# Nanobody variants against a Chloroflexota DUF1893 protein

The target is a DUF1893 domain-containing protein from Chloroflexota: MYTDMFSAFLASDDTLRIYQDETLIFSSQKDQLLPLLEYITDYGSEQQPVTLFDKIMGNAAALLAIKATCREVYSPLGSELAIKTLEKFGIEYHLTEIVPYIQRPDGKGMCPMEKLSIGKEPEEFYQEIKTRIEANKK

The starting binder is a 117-residue nanobody: EVQLVESGGGLVQPGGSLTLSCAASGFTSSIFLSAWYRQAPGKKRELVAYIFSDGSTKYMDSVKGRFTISRDNAKNSVYLQMNSLRAEDTAVYYCAARTRVSRSASWGQGTLVTVSS

Structure prediction before any mutation:
Amino acid sequence: MYTDMFSAFLASDDTLRIYQDETLIFSSQKDQLLPLLEYITDYGSEQQPVTLFDKIMGNAAALLAIKATCREVYSPLGSELAIKTLEKFGIEYHLTEIVPYIQRPDGKGMCPMEKLSIGKEPEEFYQEIKTRIEANKK
Amino acid sequence: EVQLVESGGGLVQPGGSLTLSCAASGFTSSIFLSAWYRQAPGKKRELVAYIFSDGSTKYMDSVKGRFTISRDNAKNSVYLQMNSLRAEDTAVYYCAARTRVSRSASWGQGTLVTVSS
Repeated sequence: MYTDMFSAFLASDDTLRIYQDETLIFSSQKDQLLPLLEYITDYGSEQQPVTLFDKIMGNAAALLAIKATCREVYSPLGSELAIKTLEKFGIEYHLTEIVPYIQRPDGKGMCPMEKLSIGKEPEEFYQEIKTRIEANKK
Repeated sequence: EVQLVESGGGLVQPGGSLTLSCAASGFTSSIFLSAWYRQAPGKKRELVAYIFSDGSTKYMDSVKGRFTISRDNAKNSVYLQMNSLRAEDTAVYYCAARTRVSRSASWGQGTLVTVSS
């Protein structure tokens, strides 16, 4: 069932899609963590479980997915750091390729958001990222 | 400047074969997912096949057993071997590539494949 939806997601320019059962309730083409932050901020943590499709599932995205009350995640790329977090919180995951961590664009080490996410709880991380983004909006 | 350049499209008879090529340049990070898409007139763009850097592949059902996606890391290229072509395979074929550091894909300009008597 979600295999067809995942193929459609991969065929699209969407970077994030969120489904409640089979109903698309949120989508975005914005890059990085902005779509997840918008969803959490504008839609809040609904009590209904959601299925989340993201083009990159690093540990930062995993923490925000948990904050978004997701039950299940799909992504073509995930990190071992993300898997540890998802397993800790009982989130089902379907990651096609798995890497030790998400790299910087220049390949010289860990992505800053991946590094910032290490050792954080979902609410702690969400508040930290929200604060950083609000500081950059001035 | 990232570029994906498709080639190998053309007119072919039903039952024939054609090889599409996609050459990548200007990428600063390794490509982990390459894919072929197609769009027939009046239809939505659809995924045909993809290949990950670990070699794993996926095909849409209607092309399984007829099409093969492959890649050549030394040439930074990906290929789509299309055999037993049918009229419904007629479309503009697009190459797409994703790196491990961007959620957005890079797209080529497309190459036309026409399967016609």

The site combines helix residues Leu10 and Ala11, a nonpolar patch at Pro76 and Leu77 bordered by Glu97, a largely polar region around Asp31, Gln32, Asp54 and Lys55, and a loop carrying Pro105. Numbering is sequential along each chain, with no antibody scheme applied.

All structures and binding changes come from a structure prediction model's assessment of each variant, not from measurement. Each design is built on and compared with the reference, meaning the best design so far.

## R98D

Binder Arg98, in CDR3, hydrogen-bonds to the backbone of target Leu10 and lies against target Lys55 despite their shared positive charge. With aspartate here, the design comes out behind in the prediction. The model finds no reliable binding arrangement. An acid might seem a better partner for lysine, but the arginine's reach may matter more than its charge.

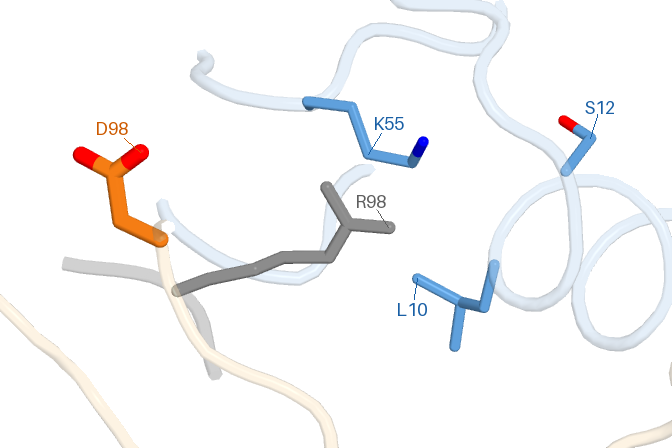
R98D overlaid on the reference pose near target Leu10, Ser12 and Lys55, with the old side chain gray, the new one orange and target residues blue. Each close-up shows one of several predicted models, with close polar atoms joined by dashes; the discussion ignores those that don't recur across predictions.

## R103D

Aspartate replaces CDR3 Arg103, which contacts target Thr15, Gln32, Lys55 and Ile56, hydrogen-bonds to the Gln32 and Ile56 backbones, and forms a salt bridge with target Asp54. The mutation is predicted to be deleterious. The binder's placement becomes uncertain, plausibly because aspartate cannot donate those hydrogen bonds and would face another acid.

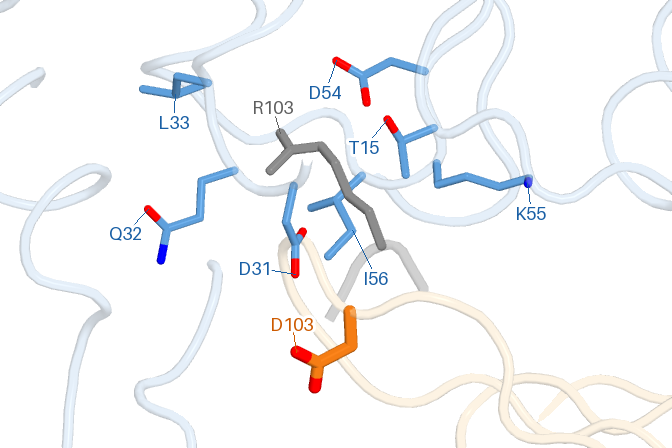
R103D overlaid on the reference pose, with target Thr15, Gln32, Asp54, Lys55 and Ile56.

## F32I

In CDR1, Phe32 rests on target Pro76, Leu77 and Glu97. Isoleucine in its place is disfavored by the calculation, and the starting design remains the reference. No dependable pose emerges. Both residues are hydrophobic, so shape is the likelier problem: isoleucine branches close to the backbone and may fit this patch poorly.

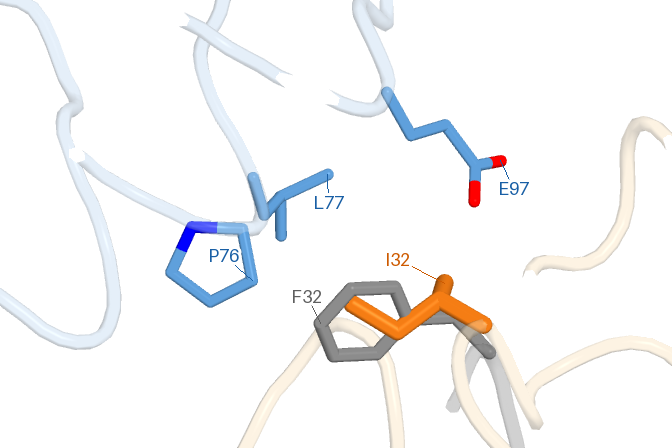
F32I beside target Pro76, Leu77 and Glu97.

## S104K

Lysine replaces CDR3 Ser104, which only grazes target Thr15 and Asp31. The mutation is expected to enhance affinity and joins the reference. Lys104 lies against target Asp31 and hydrogen-bonds to the backbone of target Gln29, while binder Lys58 gains a hydrogen bond to target Ser7. A long, positive side chain probably suits this acidic loop, which serine hardly reaches.

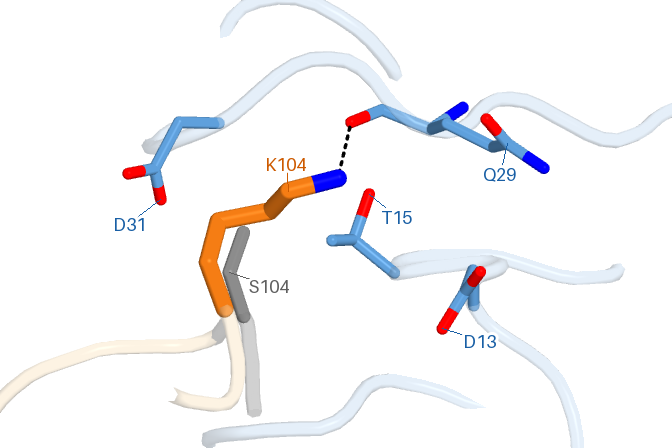
S104K with target Asp13, Thr15, Gln29 and Asp31.

## D54N

The binder's own Asp54, in CDR2, has no consistent contact with the target. With asparagine there, the design comes out ahead in the prediction and becomes the reference. Asn54 merely brushes target Thr96 and Glu97, and binder Thr28 loses a hydrogen bond to the backbone of target Pro105. These contacts explain little, but removing a negative charge near Glu97 may relieve repulsion.

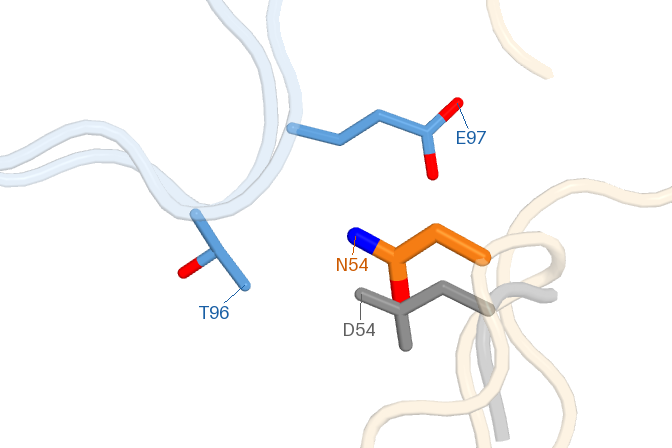
Binder mutation D54N near target Thr96 and Glu97.

## S102V

Valine replaces CDR3 Ser102, which makes light contact with target Asp31 and Ile56. The calculation disfavors the change. Val102 keeps only a glancing contact with Ile56, so it may bring a nonpolar, branched group into a partly polar setting without gaining useful packing.

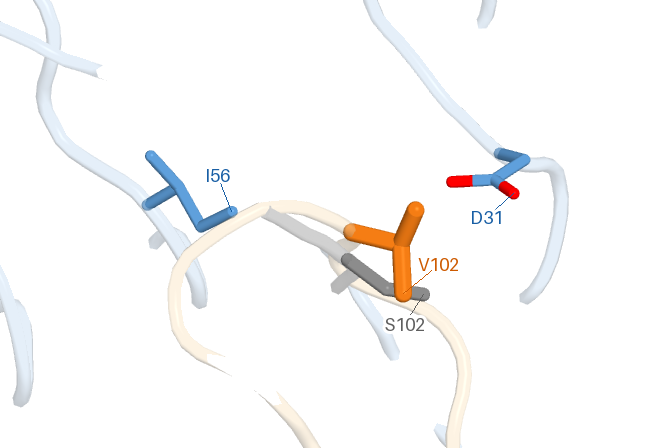
S102V next to target Asp31 and Ile56.

## S102R

The same binder serine, on the fringe of target Asp31 and Ile56, now becomes arginine. This mutation is predicted to be neutral, and the reference keeps Ser102. Arg102 does form a salt bridge with Asp31, but the cost of desolvating and ordering a flexible side chain may cancel the gain.

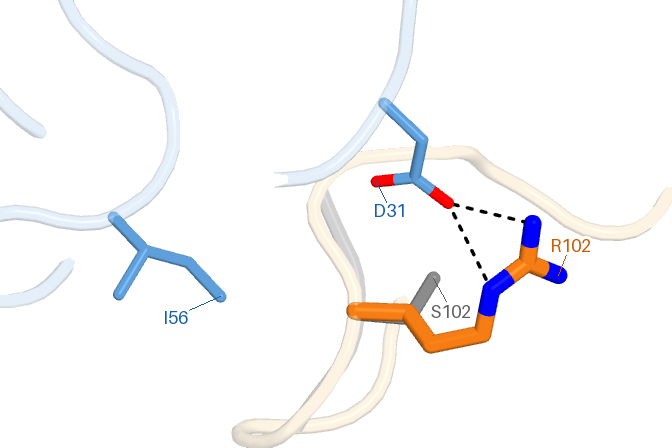
S102R next to target Asp31 and Ile56.

## S29F

CDR1 Ser29 hydrogen-bonds to the backbone of target Pro105. Phenylalanine at this position is favored by the calculation and is carried forward. Phe29 gives up that bond and only skims target Gly107, while binder Arg98 gains a hydrogen bond to the backbone of target Ser12. The local contacts do not account for the result; the ring may alter how CDR1 sits.

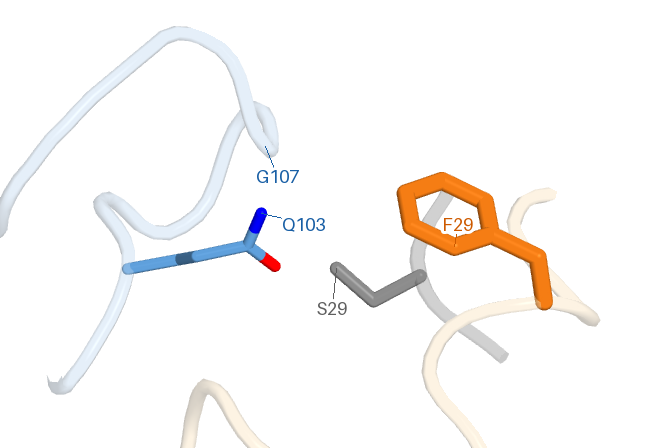
S29F near target Gln103 and Gly107, with the previous binder overlaid on the new pose.

## R103D with S29F, D54N and S104K in place

In the updated reference, binder Arg103 still pairs with target Asp54 and bonds to the backbones of target Gln32 and Ile56. Changing it to aspartate puts the design far behind in the prediction. Again the model cannot place the binder with confidence, which suggests that the accumulated mutations cannot stand in for this arginine.

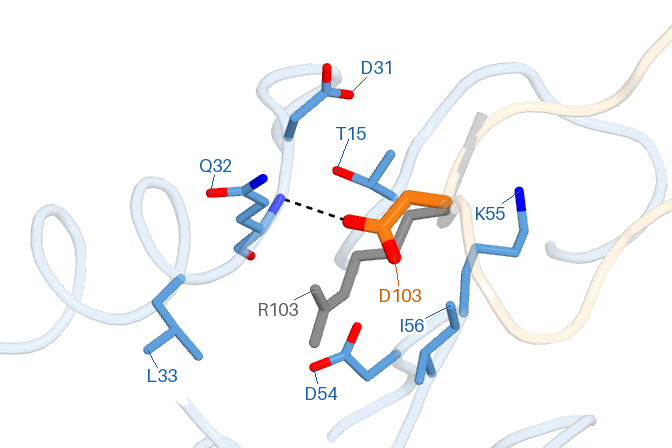
R103D among target Thr15, Gln32, Asp54, Lys55 and Ile56.

## F52Y

Tyrosine replaces CDR2 Phe52, whose ring sits against target Pro76 and Thr96. The mutation is expected to reduce affinity. Tyr52 retains both contacts, touches target Glu97 and adds a hydrogen bond to Thr96, so the contacts alone do not explain the loss. Perhaps that bond fails to repay the removal of water from the hydroxyl.

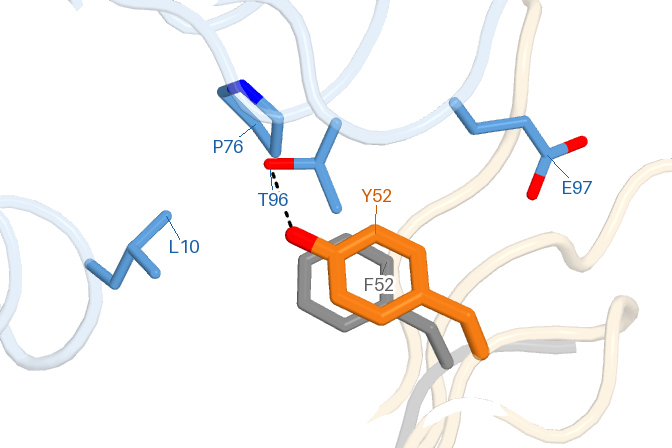
F52Y with target Leu10, Pro76, Thr96 and Glu97.

## F32H and R100I

Histidine replaces binder Phe32, which covers target Pro76, Leu77 and Glu97, and isoleucine replaces CDR3 Arg100, which contacts Leu77 and forms a salt bridge with Glu97. The pair comes out about level in the prediction and is not kept.

His32 stays against Pro76 and Leu77 and hydrogen-bonds to Glu97, while Ile100 retains only Leu77. Binder Phe52 gains contacts with target Leu10 and Glu97, and binder Ser53 gains a backbone hydrogen bond to Glu97. These may offset the lost salt bridge, though the two mutations cannot be judged separately.

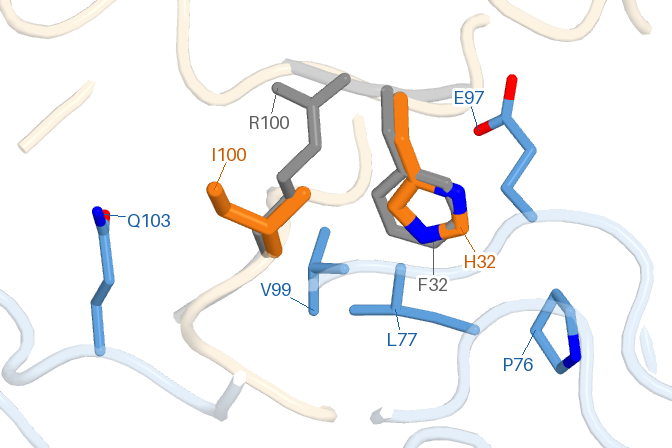
F32H and R100I with target Pro76, Leu77, Glu97, Val99 and Gln103.

## R98Y

Binder Arg98 now bonds to the backbone of target Ser12 and still lies along target Lys55. Tyrosine here is predicted to be neutral, so arginine stays. Tyr98 both packs against Lys55 and hydrogen-bonds to it. Binder Asn54 gains a bond to the target's Thr96 backbone, and binder Tyr37 loses one to its Ala11 backbone. Set beside R98D, this suggests that size matters here and positive charge is optional.

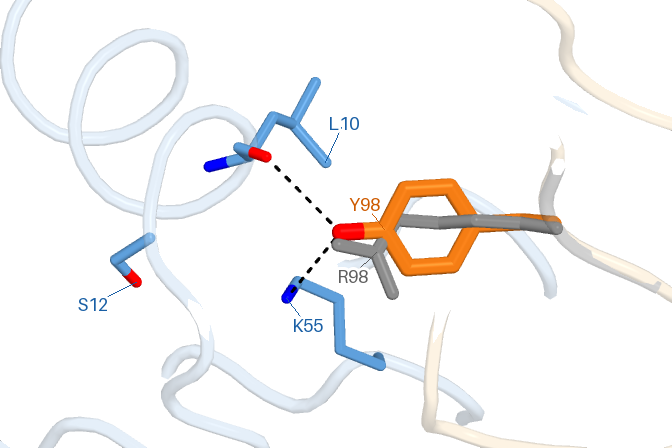
R98Y near target Leu10, Ser12 and Lys55.

## R103H

Histidine replaces binder Arg103, the partner of target Asp54 and of the Gen32-to-Ile56 region's two backbone contacts, at Gln32 and Ile56. The calculation strongly disfavors it. His103 packs against the same residues and hydrogen-bonds to target Asp31 and Asp54, but the salt bridge and backbone bonds disappear, as does the bond from binder Tyr37 to target Ala11. Filling this space appears insufficient without arginine's charge and reach.

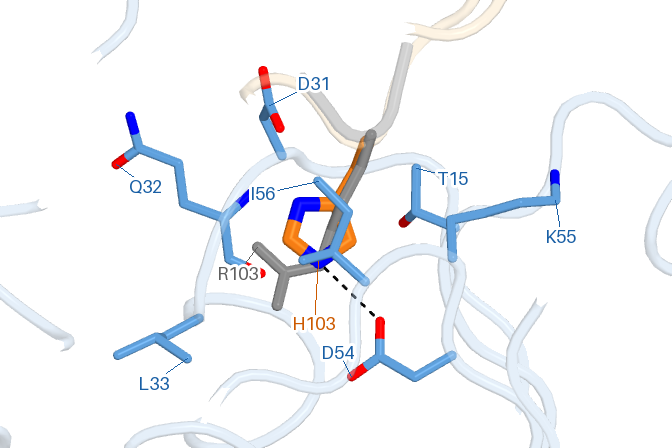
R103H among target Thr15, Asp31, Gln32, Asp54, Lys55 and Ile56.

## F32K and R103V

Lysine replaces binder Phe32 on the target's Pro76 and Leu77 patch, and valine replaces binder Arg103 beside target Asp54. Together they are expected to reduce affinity sharply. The model yields no trustworthy pose. The other Arg103 variants make its loss a likely cause, although a charge on the nonpolar patch could contribute.

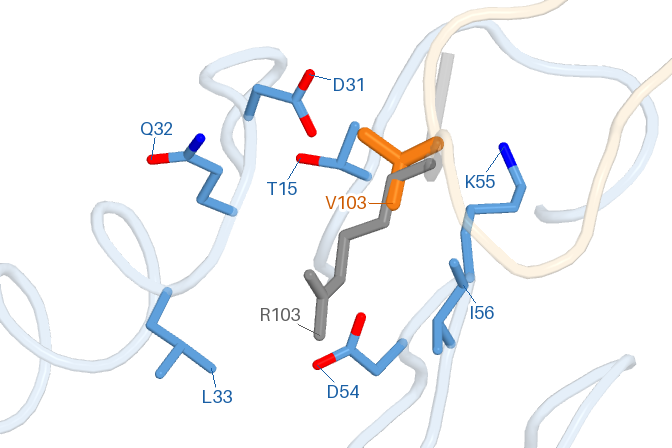
R103V from this design, overlaid on the reference pose near target Thr15, Gln32, Asp54, Lys55 and Ile56.

## K58N and R98I

CDR2 Lys58, in marginal contact with target Ser7, becomes asparagine, while binder Arg98, which engages target Ser12 and Lys55, becomes isoleucine. The design falls behind in the prediction. Asn58 has no lasting contact, Ile98 scarcely reaches Lys55, and binder Tyr37 loses its bond to the target's Ala11 backbone. Reduced packing at position 98 would fit the aspartate and tyrosine results, but K58N may share responsibility.

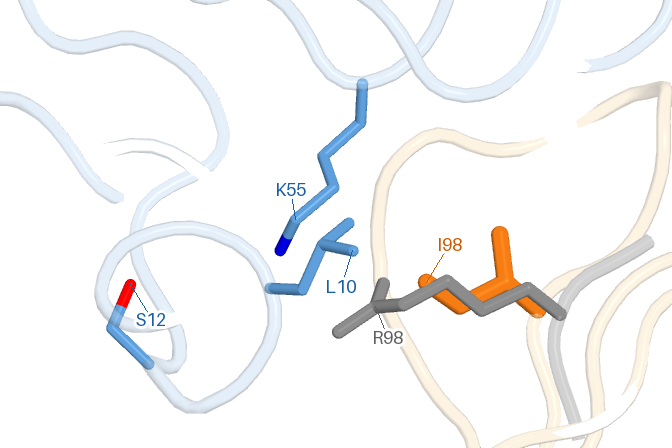
R98I from this design, near target Leu10, Ser12 and Lys55.

## F32L and V101S

Leucine replaces binder Phe32 over target Pro76, Leu77 and Glu97, and serine replaces CDR3 Val101, which leans on target Gln103, Arg104 and Pro105. The pair is predicted to be beneficial, and this design becomes the reference.

Leu32 preserves the phenylalanine's contacts, whereas Ser101 keeps only Pro105. Binder Phe52 gains packing against target Leu10, while binder Tyr37 and Arg98 lose bonds to the target backbone at Leu10 and Ser12, respectively. Leucine branches farther out than isoleucine and may fit the patch better, but the contacts offer no clear explanation, and neither mutation can be credited alone.

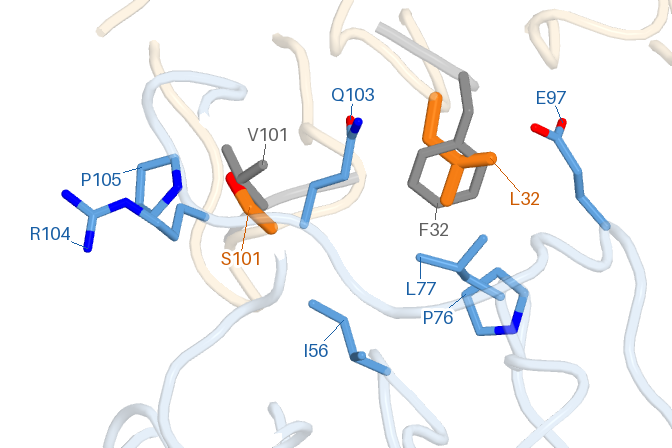
F32L and V101S with target Pro76, Leu77, Glu97, Gln103, Arg104 and Pro105.

## The resulting design and the target's preferences

The best design overall carries S29F, F32L, D54N, V101S and S104K. It comes out far ahead of the start in the prediction, with a confidently modelled interface.

Its sequence is: EVQLVESGGGLVQPGGSLTLSCAASGFTFSILLSAWYRQAPGKKRELVAYIFSNGSTKYMDSVKGRFTISRDNAKNSVYLQMNSLRAEDTAVYYCAARTRSSRKASWGQGTLVTVSS

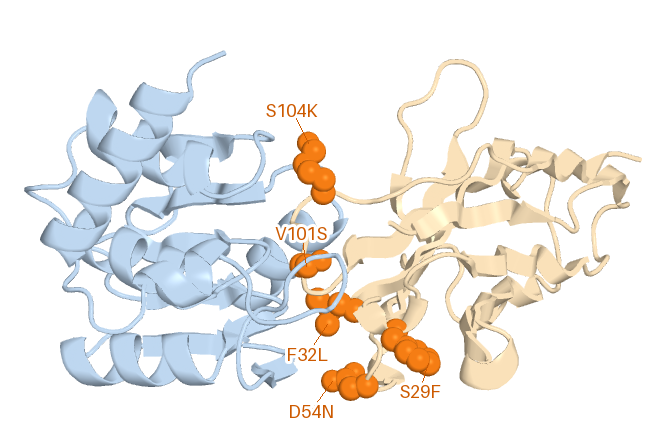
The final complex, with the target pale blue, the binder pale orange and side chains that differ from the start as orange spheres.

Above all, the predictions favor arginine at binder position 103, where it pairs with target Asp54 and bonds to the target backbone at Gln32 and Ile56. Beside it, they favor lysine at 104, reaching target Gln29 and Asp31. Binder position 98 appears to need a side chain long enough to lie along target Lys55, with arginine and tyrosine about equal.

Around target Pro76 and Leu77, the calculation favors well-fitted nonpolar groups: phenylalanine at binder position 52, and leucine at 32 when accompanied by Ser101. Target Glu97 takes polar partners, binder Arg100 and Ser53, and a neutral residue is preferred to an acid at nearby binder position 54. Phenylalanine is favored at binder position 29, for unclear reasons. Binder Tyr37, Leu47 and Tyr50 cover the target helix at Leu10 and Ala11, and binder Phe27 meets target Pro105 and Asp106, although no design tests these positions.

The predictions argue against replacing binder Arg103, and against aspartate at binder positions 54 or 98, isoleucine at 32, valine at 102 and tyrosine at 52. An added hydrogen bond or salt bridge does not by itself secure better predicted binding.